# Nanobody substitutions against a DUF5615 domain-containing protein

The target is a bacterial DUF5615 domain-containing protein.

Target sequence: MVPLSKVGPNPSDSQIWDFARKHDLVIVSKDADFSDRMIIKSPPPRVVHLRFGIRKATFHTLLARRWPQIESLLKTHKLVNVYADRLEAIG

Starting nanobody, numbered sequentially along the chain: QVQLQESGGGLVQAGGSLRLSCKASGISVSTLYMTWYRQAPGKERELVALITPGGSTDTVDSVKGRFTISRDNVQNTVYLEMNNLKPEDTAVYYCNAYDSSDFSFYWGQGTQVTVSS

Co-folded model of the target and the binder:
């Protein structure tokens, strides 16, 4: 996974998508645009949609604990939705 | 360029101790979620221990009381102190840095820990 700063200053969603597609990357985002696109598109890229709306001290710890499972699901699915209490894998 | 370099792995007898080190360059460990993961043969990678930017730590139950994560911001290095090692601790151990500002994950190459009975 590559920091989005390499896409350019203040990149648009389409610029992020094209960069990730070109480099076969995973997009990790709270932005529904990427997950919406993934419904109708084929990988690359693959998308992890962070769907919990609470920014807490535990958010990042939870993501780190779940990350191995998220990576495993991404091997066989194009989209992983991350909720506070569960993961959902699509495609 | 961000790099993480693990060291300190090796072969040790059960009951023994090792200290793993993760030296970072190109990024400061003081602002990151630093994590040790491990992957045993035939198993999925799992979180072992994590230290937050604020210094709070978390460990998986199977190693609680035996493993301690710590950070030295001056040396830009994260450690995993492993005591009372058991054969089931045998795995490749990976250092990971997570930048919460842009959701970037950075990985080291891994270091092998083998615990013989």
């Amino acid at each position: 996974m590559v920091p989005l700063s390499k896409v350019g200053p203040n990149p648009s969603d389409s610029q992020i998508w094209d960069f990730a597609r070109k480099h076969d990357l995973v997009i990790v985002s709270k932005d529904a645009d990427f997950s919406d696109r993934m419904i109708i598109k084929s990988p690359p890229p693959r998308v992890v949609h962070l769907r919990f709306g609470i920014r807490k001290a535990t958010f990042h710890t939870l993501l780190a604990r779940r990350w191995p499972q998220i990576e495993s699901l991404l091997k066989t699915h194009k989209l992983v939705n991350v909720y506070a209490d569960r993961l959902e894998a699509i495609g | 360029q961000v790099q993480l370099q693990e060291s300190g792995g090796g072969l040790v007898q059960a009951g023994g101790s090792l200290r793993l080190s993760c030296k970072a360059s190109g990024i400061s460990v003081s602002t990151l979620y630093m994590t040790w993961y491990r992957q045993a043969p035939g198993k999925e990678r799992e979180l072992v221990a994590l230290i937050t930017p604020g210094g709070s730590t978390d460990t998986v139950d199977s190693v609680k009381g035996r493993f301690t994560i710590s950070r030295d911001n001056v040396q830009n290095t994260v450690y995993l102190e492993m005591n009372n090692l058991k054969p089931e601790d045998t795995a490749v151990y990976y250092c990971n840095a997570y930048d919460s500002s842009d959701f970037s994950f950075y990985w080291g190459q891994g270091t092998q820990v083998t615990v013989s009975s």

All structures and binding effects here are model predictions, and experiments might show something different.

## Design 1: D to N at position 58, Y to S at 98, S to T at 104, F to L at 105

Together these substitutions are predicted to weaken binding relative to the starting design, and the model cannot place the variant reliably. Binder D58 forms a salt bridge with target R65, which neutral asparagine cannot keep. Binder Y98 and F105 both cover target L63, so shrinking them may also cost nonpolar contact.

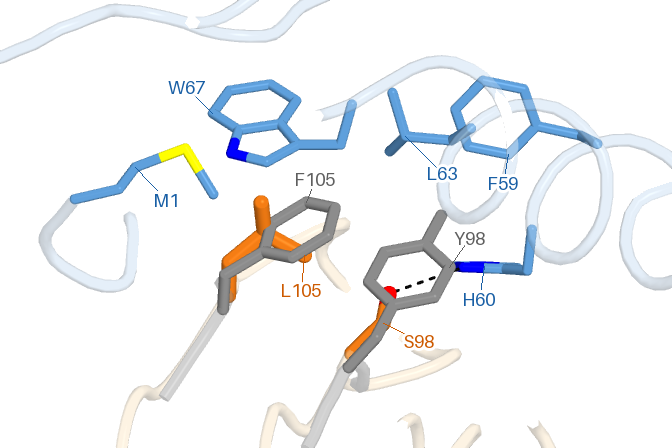
Binder substitutions F to L at 105 and Y to S at 98 near target H60, L63 and W67, with old side chains gray, new ones orange and target residues blue. Each close-up shows one of several predicted models, with close polar atoms joined by dashes; the description keeps to bonds found in a majority of the models.

## Design 2: L to K at position 50, S to T at 104, Y to K at 106

The result is a large predicted loss, with no dependable pose. In the starting design, binder L50 rests on target T61 and binder Y106 on target P3. Lysines put charges at both packing sites, but neither can be blamed individually.

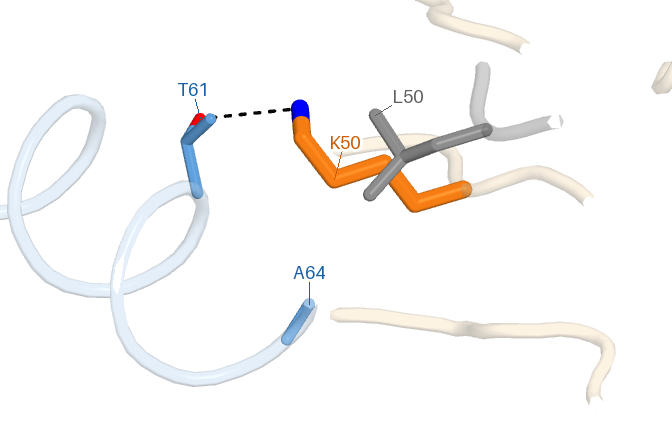
L to K at binder position 50, beside target T61 and A64.

## Design 3: G to Q at position 26, F to Y at 103, S to L at 104

This design ranks higher than the start and becomes the best design so far. The pose shifts. In the binder's third complementarity-determining loop (CDR3), F103 lay against target V28, L50 and F59. Y103 instead meets target I16, S29 and F34 and forms a backbone-to-backbone hydrogen bond with target V28.

Binder S104 made little contact, whereas L104 settles against target F19, L25 and I27, a nonpolar patch well suited to leucine. Binder Q26 only grazes target K6, so the two CDR3 substitutions are the likelier contributors.

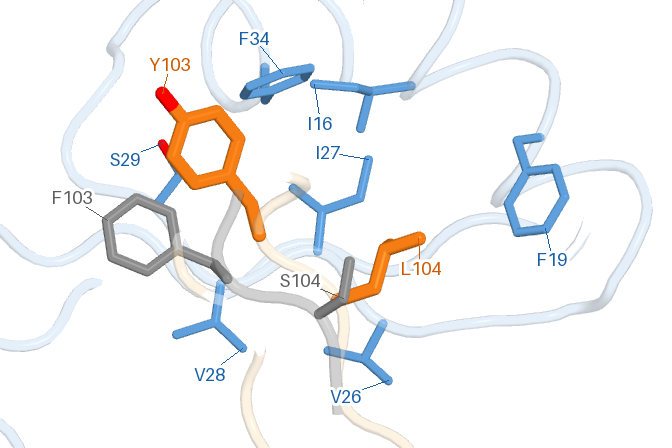
F to Y at binder position 103 and S to L at 104, with the old binder overlaid on the new pose, near target I16, F19, V28 and F34.

## Design 4: Y to F at position 98, Y to F at 103, L to E at 104, F to N at 105

Against design 3, this combination is predicted to weaken binding greatly, and its placement is uncertain. Phenylalanine lacks the hydroxyl with which binder Y98 can bond to the backbone of target V28. Glutamate and asparagine also bring polar groups to sites that face target F19, L25, L63 and W67, probably a poor match.

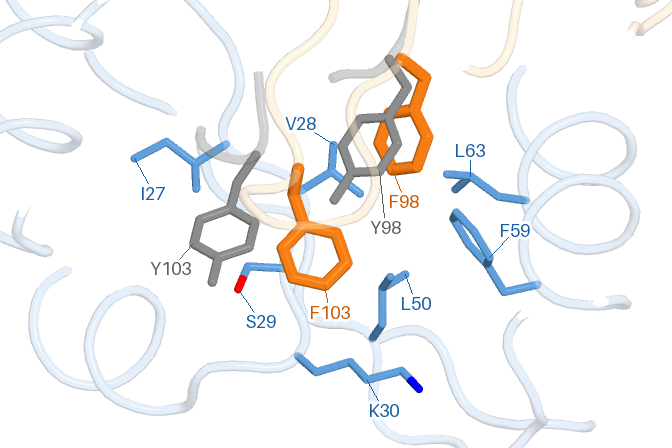
Y to F at binder positions 98 and 103, overlaid on the earlier pose, near target V28, S29 and F59.

## Design 5: D to Y at position 102, Y to F at 103, L to R at 104

The variant ranks far lower than design 3. Binder position 102 loses its salt bridge to target K6, F103 returns to target V28, L50 and F59, and R104 leaves the nonpolar patch to bond with the backbone of target M1. The pose resembles the starting one, suggesting that Y103 and L104 help hold the newer arrangement.

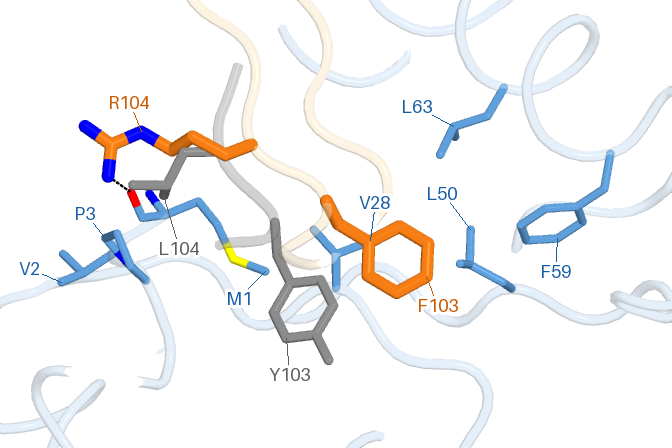
Y to F at binder position 103 and L to R at 104, with the old binder overlaid on the new pose, near target M1, V28 and F59.

## Design 6: D to N at position 102, F to L at 105

This pair gives a predicted gain over design 3 and is carried forward. Binder N102 gives up the salt bridge to target K6 and lies against target V7. At binder position 105, leucine loses phenylalanine's contact with target L63, keeps V28 and W67, and gains a backbone-to-backbone hydrogen bond with target V26.

The smaller side chain may let CDR3 sit closer to the target strand. The same leucine appears in design 1, so its value may depend on the pose and the accompanying substitutions.

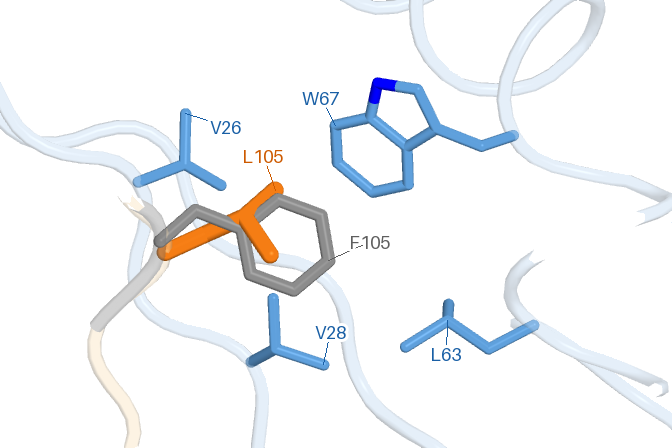
F to L at binder position 105, among target V26, V28, L63 and W67.

## Design 7: T to S at position 35, Y to V at 98

Predicted binding falls sharply from design 6, and no reliable pose emerges. Serine could in principle retain binder T35's hydrogen bond to target H60. Valine is the likelier problem, since it has neither the hydroxyl nor the reach of binder Y98, which bonds to the backbone of target V28 and lies against F59.

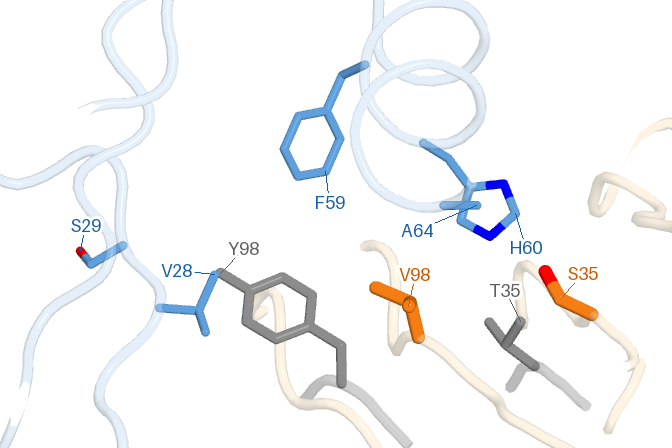
Y to V at binder position 98 and T to S at 35, near target V28, F59 and H60.

## Design 8: L to K at position 50, I to V at 51

Predicted binding is essentially unchanged, so design 6 remains the best design so far. Binder K50 keeps leucine's contact with target H60 and adds a hydrogen bond to T61, while position 51 stays peripheral. Elsewhere, binder Q1 loses its bond to target H23. Lysine's long carbon chain can apparently stand in for leucine in this pose.

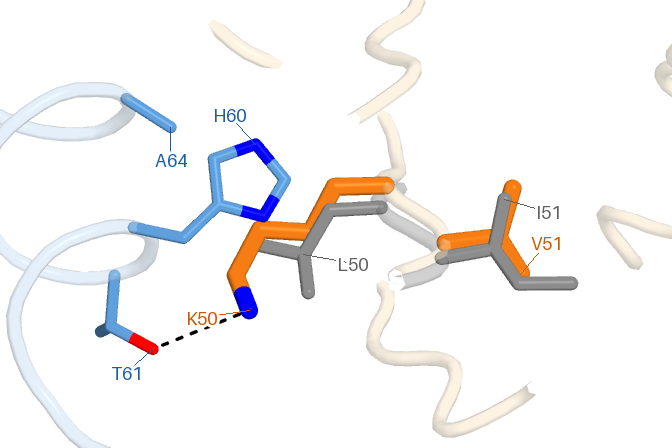
L to K at binder position 50 and I to V at 51, near target H60 and T61.

## Design 9: N to D at position 102, Y to F at 103, L to S at 104

Restoring these three starting residues brings a large predicted loss and leaves the pose unresolved. Aspartate at binder position 102 is compatible with the shifted pose in design 3, which points toward the other two substitutions. Serine, in particular, is too small and polar to replace binder L104 against target I16, F19 and L25.

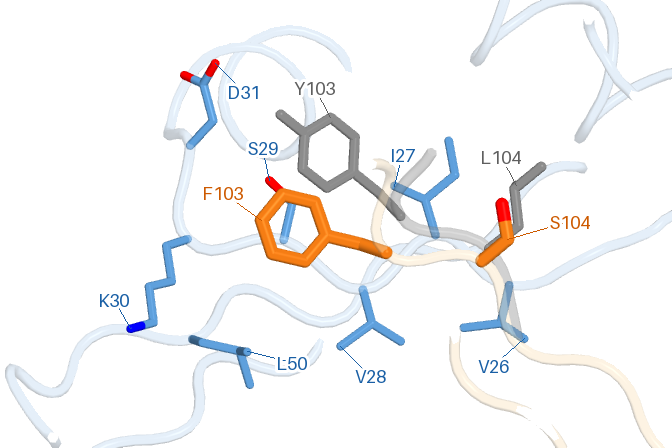
Y to F at binder position 103 and L to S at 104, overlaid on the earlier pose, near target I27, V28 and S29.

## Design 10: Y to R at position 33, T to Y at 35, L to I at 105

This design ranks far below design 6 and cannot be positioned with confidence. Arginine removes the binder ring that covers target F59 and H60, and tyrosine may crowd the site where binder T35 bonds to H60. Isoleucine branches close to the backbone and could disturb position 105's pairing with target V26.

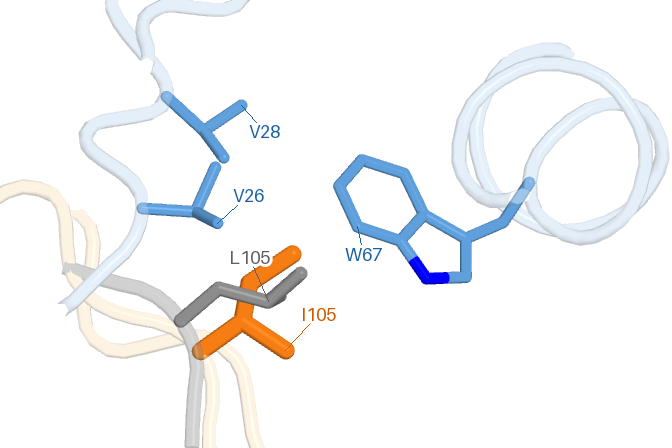
L to I at binder position 105, near target V26, V28 and W67.

## Design 11: I to V at position 51, Y to D at 98, L to R at 104, L to F at 105

The set is predicted to weaken binding severely, with no trustworthy pose. Binder V51 is tolerated in design 8 and F105 in design 3. Suspicion therefore falls on D98 and R104, which introduce charges where the binder covers target V28, F59, F19 and L25.

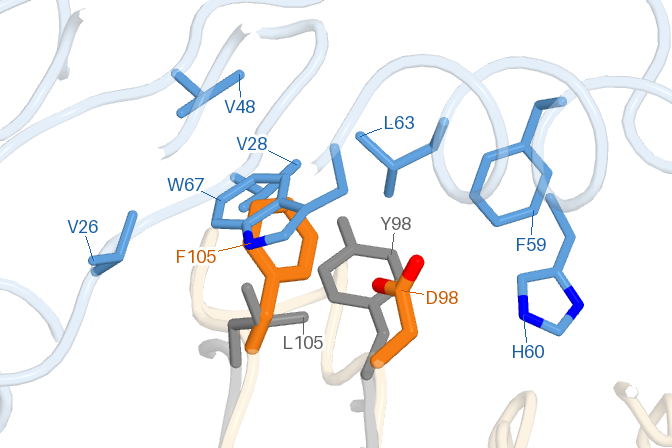
L to F at binder position 105 and Y to D at 98, overlaid on the earlier pose, near target V28, F59 and W67.

## Design 12: L to I at position 50, N to H at 102, Y to L at 103, L to A at 104

A large predicted loss follows, and the binding arrangement is uncertain. Binder positions 103 and 104 remain nonpolar, but their smaller side chains probably cover less of target I16, F19 and F34. Size and shape may matter here as well as hydrophobicity, though the other two substitutions could contribute.

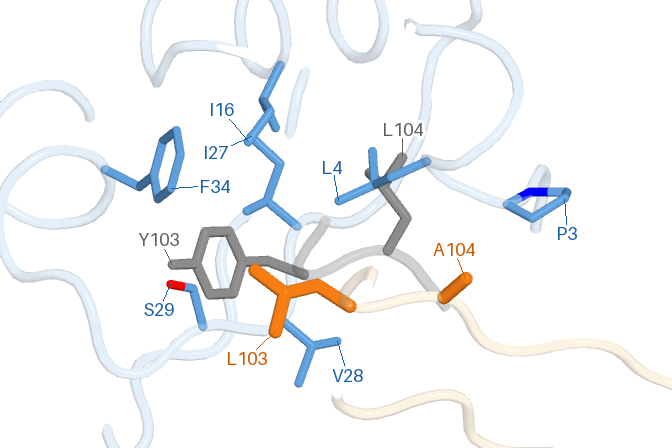
Y to L at binder position 103 and L to A at 104, near target I16, I27 and F34.

## Design 13: T to S at position 52, S to T at 56, T to I at 57, D to E at 58

These CDR2 substitutions are predicted to strengthen binding over design 6, making this the best design so far. Binder T52 only brushed target H60, whereas S52 hydrogen-bonds to it. Binder D58 had little contact with target R65 in the shifted pose. Glutamate, one carbon longer, forms the salt bridge and also lies against target T61.

Binder positions 56 and 57 make no lasting target contact before or after. The new polar contacts plausibly outweigh the packing that CDR3 loses against target I16 and V28.

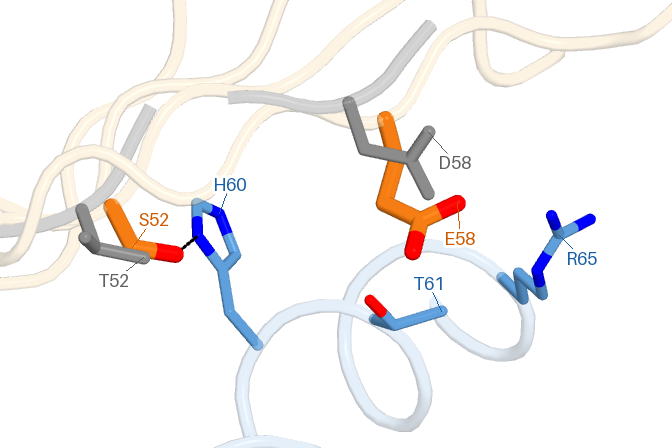
D to E at binder position 58 and T to S at 52, near target H60, T61 and R65.

## Design 14: Y to F at position 33, T to S at 35, S to T at 52, L to K at 105

Compared with design 13, the variant ranks much lower and has no well-defined pose. The first three substitutions are conservative, but all alter binder residues touching target H60. Lysine makes the larger chemical change, bringing a charge to where binder L105 rests on target W67.

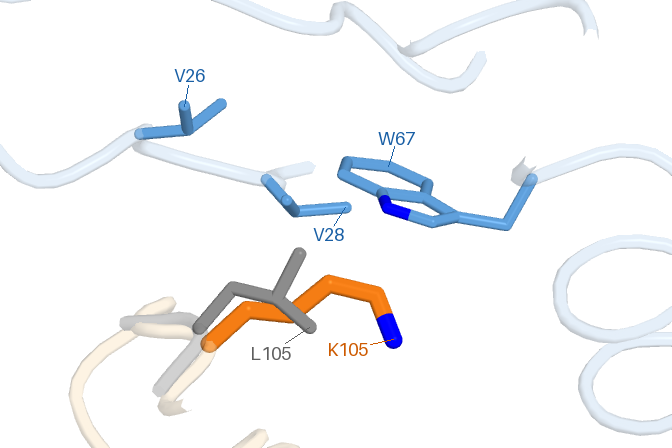
L to K at binder position 105, beside target V26, V28 and W67.

## Design 15: L to V at position 50, S to G at 52, N to Y at 102, Y to L at 106

The outcome is a steep predicted loss. Binder V50 still touches target H60, and Y102 even adds contacts with target G8 and P11. However, G52 cannot keep serine's bond to H60, position 106 moves from target L25 to L4, and binder L105 loses its backbone bond to target V26. New loop contacts apparently do not compensate for these losses.

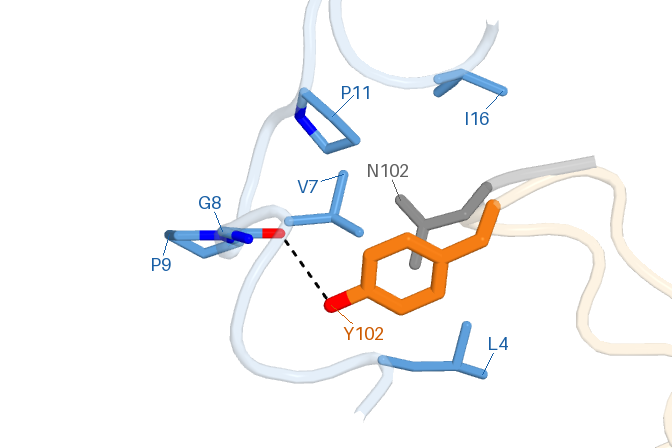
N to Y at binder position 102, near target V7, G8 and P11.

## Design 16: Y to R at position 33, T to A at 35, Y to I at 106

This combination also ranks far lower than design 13. Binder R33 keeps contact with target H60 but loses F59, A35 cannot hydrogen-bond to H60, and I106 no longer reaches target L25. Binder L50 also leaves H60. The weakened fit around this histidine may explain part of the loss.

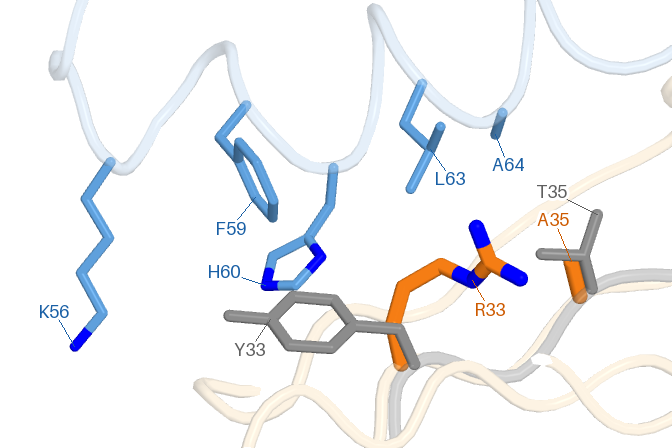
Y to R at binder position 33 and T to A at 35, near target F59 and H60.

## Design 17: Y to H at position 98, Y to K at 103, L to S at 104, L to A at 105

Binding is predicted to be much weaker than for design 13, and the model finds no convincing placement. All four original binder residues cover nonpolar target surface, including V28, F34, F19 and W67. Smaller or more polar replacements would probably leave it poorly covered.

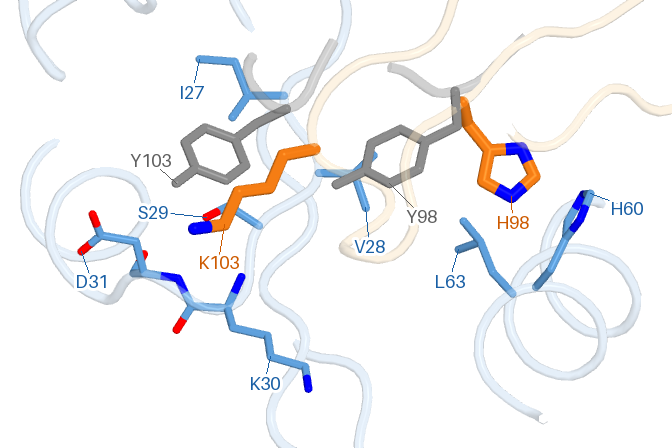
Y to K at binder position 103 and Y to H at 98, overlaid on the earlier pose, near target V28, S29 and H60.

## Design 18: Y to V at position 103, L to Q at 104, L to R at 105

These substitutions produce a large predicted loss, again without a dependable pose. Valine lacks the reach of binder Y103 toward target I16 and F34, while glutamine and arginine replace the leucines facing target F19 and W67. Poorer packing could also unsettle the backbone bonds to target V26 and V28.

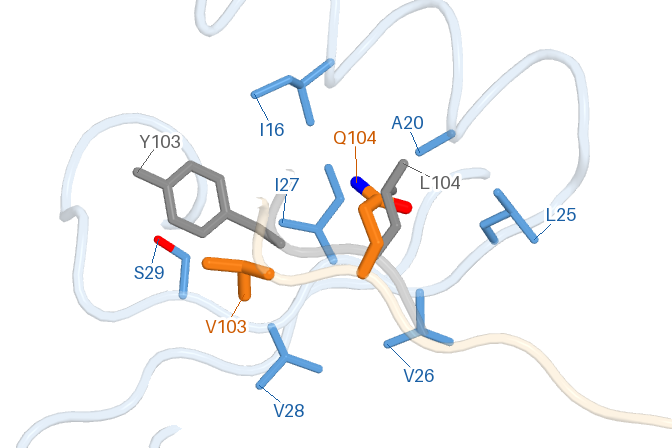
Y to V at binder position 103 and L to Q at 104, overlaid on the earlier pose, near target I16, L25 and I27.

## What the predictions favor for this target

Design 13 is the best overall, carrying the substitutions of designs 3, 6 and 13. It ranks far higher than the start, although its predicted interface is only moderately certain.

Final sequence: QVQLQESGGGLVQAGGSLRLSCKASQISVSTLYMTWYRQAPGKERELVALISPGGTIETVDSVKGRFTISRDNVQNTVYLEMNNLKPEDTAVYYCNAYDSSNYLLYWGQGTQVTVSS

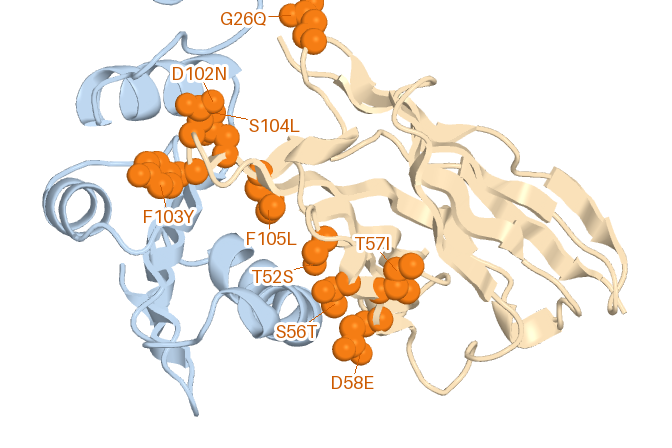
The final complex, with the target pale blue, the binder pale orange and side chains that differ from the start as orange spheres.

The predictions favor a CDR3 that pairs its backbone with the target strand at V26 and V28 and covers the nonpolar surface around it. The preferred binder residues are tyrosine at 98 against target V28, F59 and L63, tyrosine at 103 against target I16 and F34, leucine at 104 against target F19, A20 and L25, and leucine at 105 against target W67.

Around target H60, they favor an aromatic ring at binder position 33 and small hydroxyl-bearing residues at 35 and 52, while position 50 accepts leucine or lysine. Binder E58 and R45 supply complementary charges for target R65 and E71, and framework residues Y37 and L47 cover target A64.

They disfavor combinations that put charged or small side chains at binder positions 98 and 103 to 105, remove the hydroxyl of Y103, or give up hydrogen bonds to target H60. Because every design changes several residues, these preferences are inferences from groups of substitutions.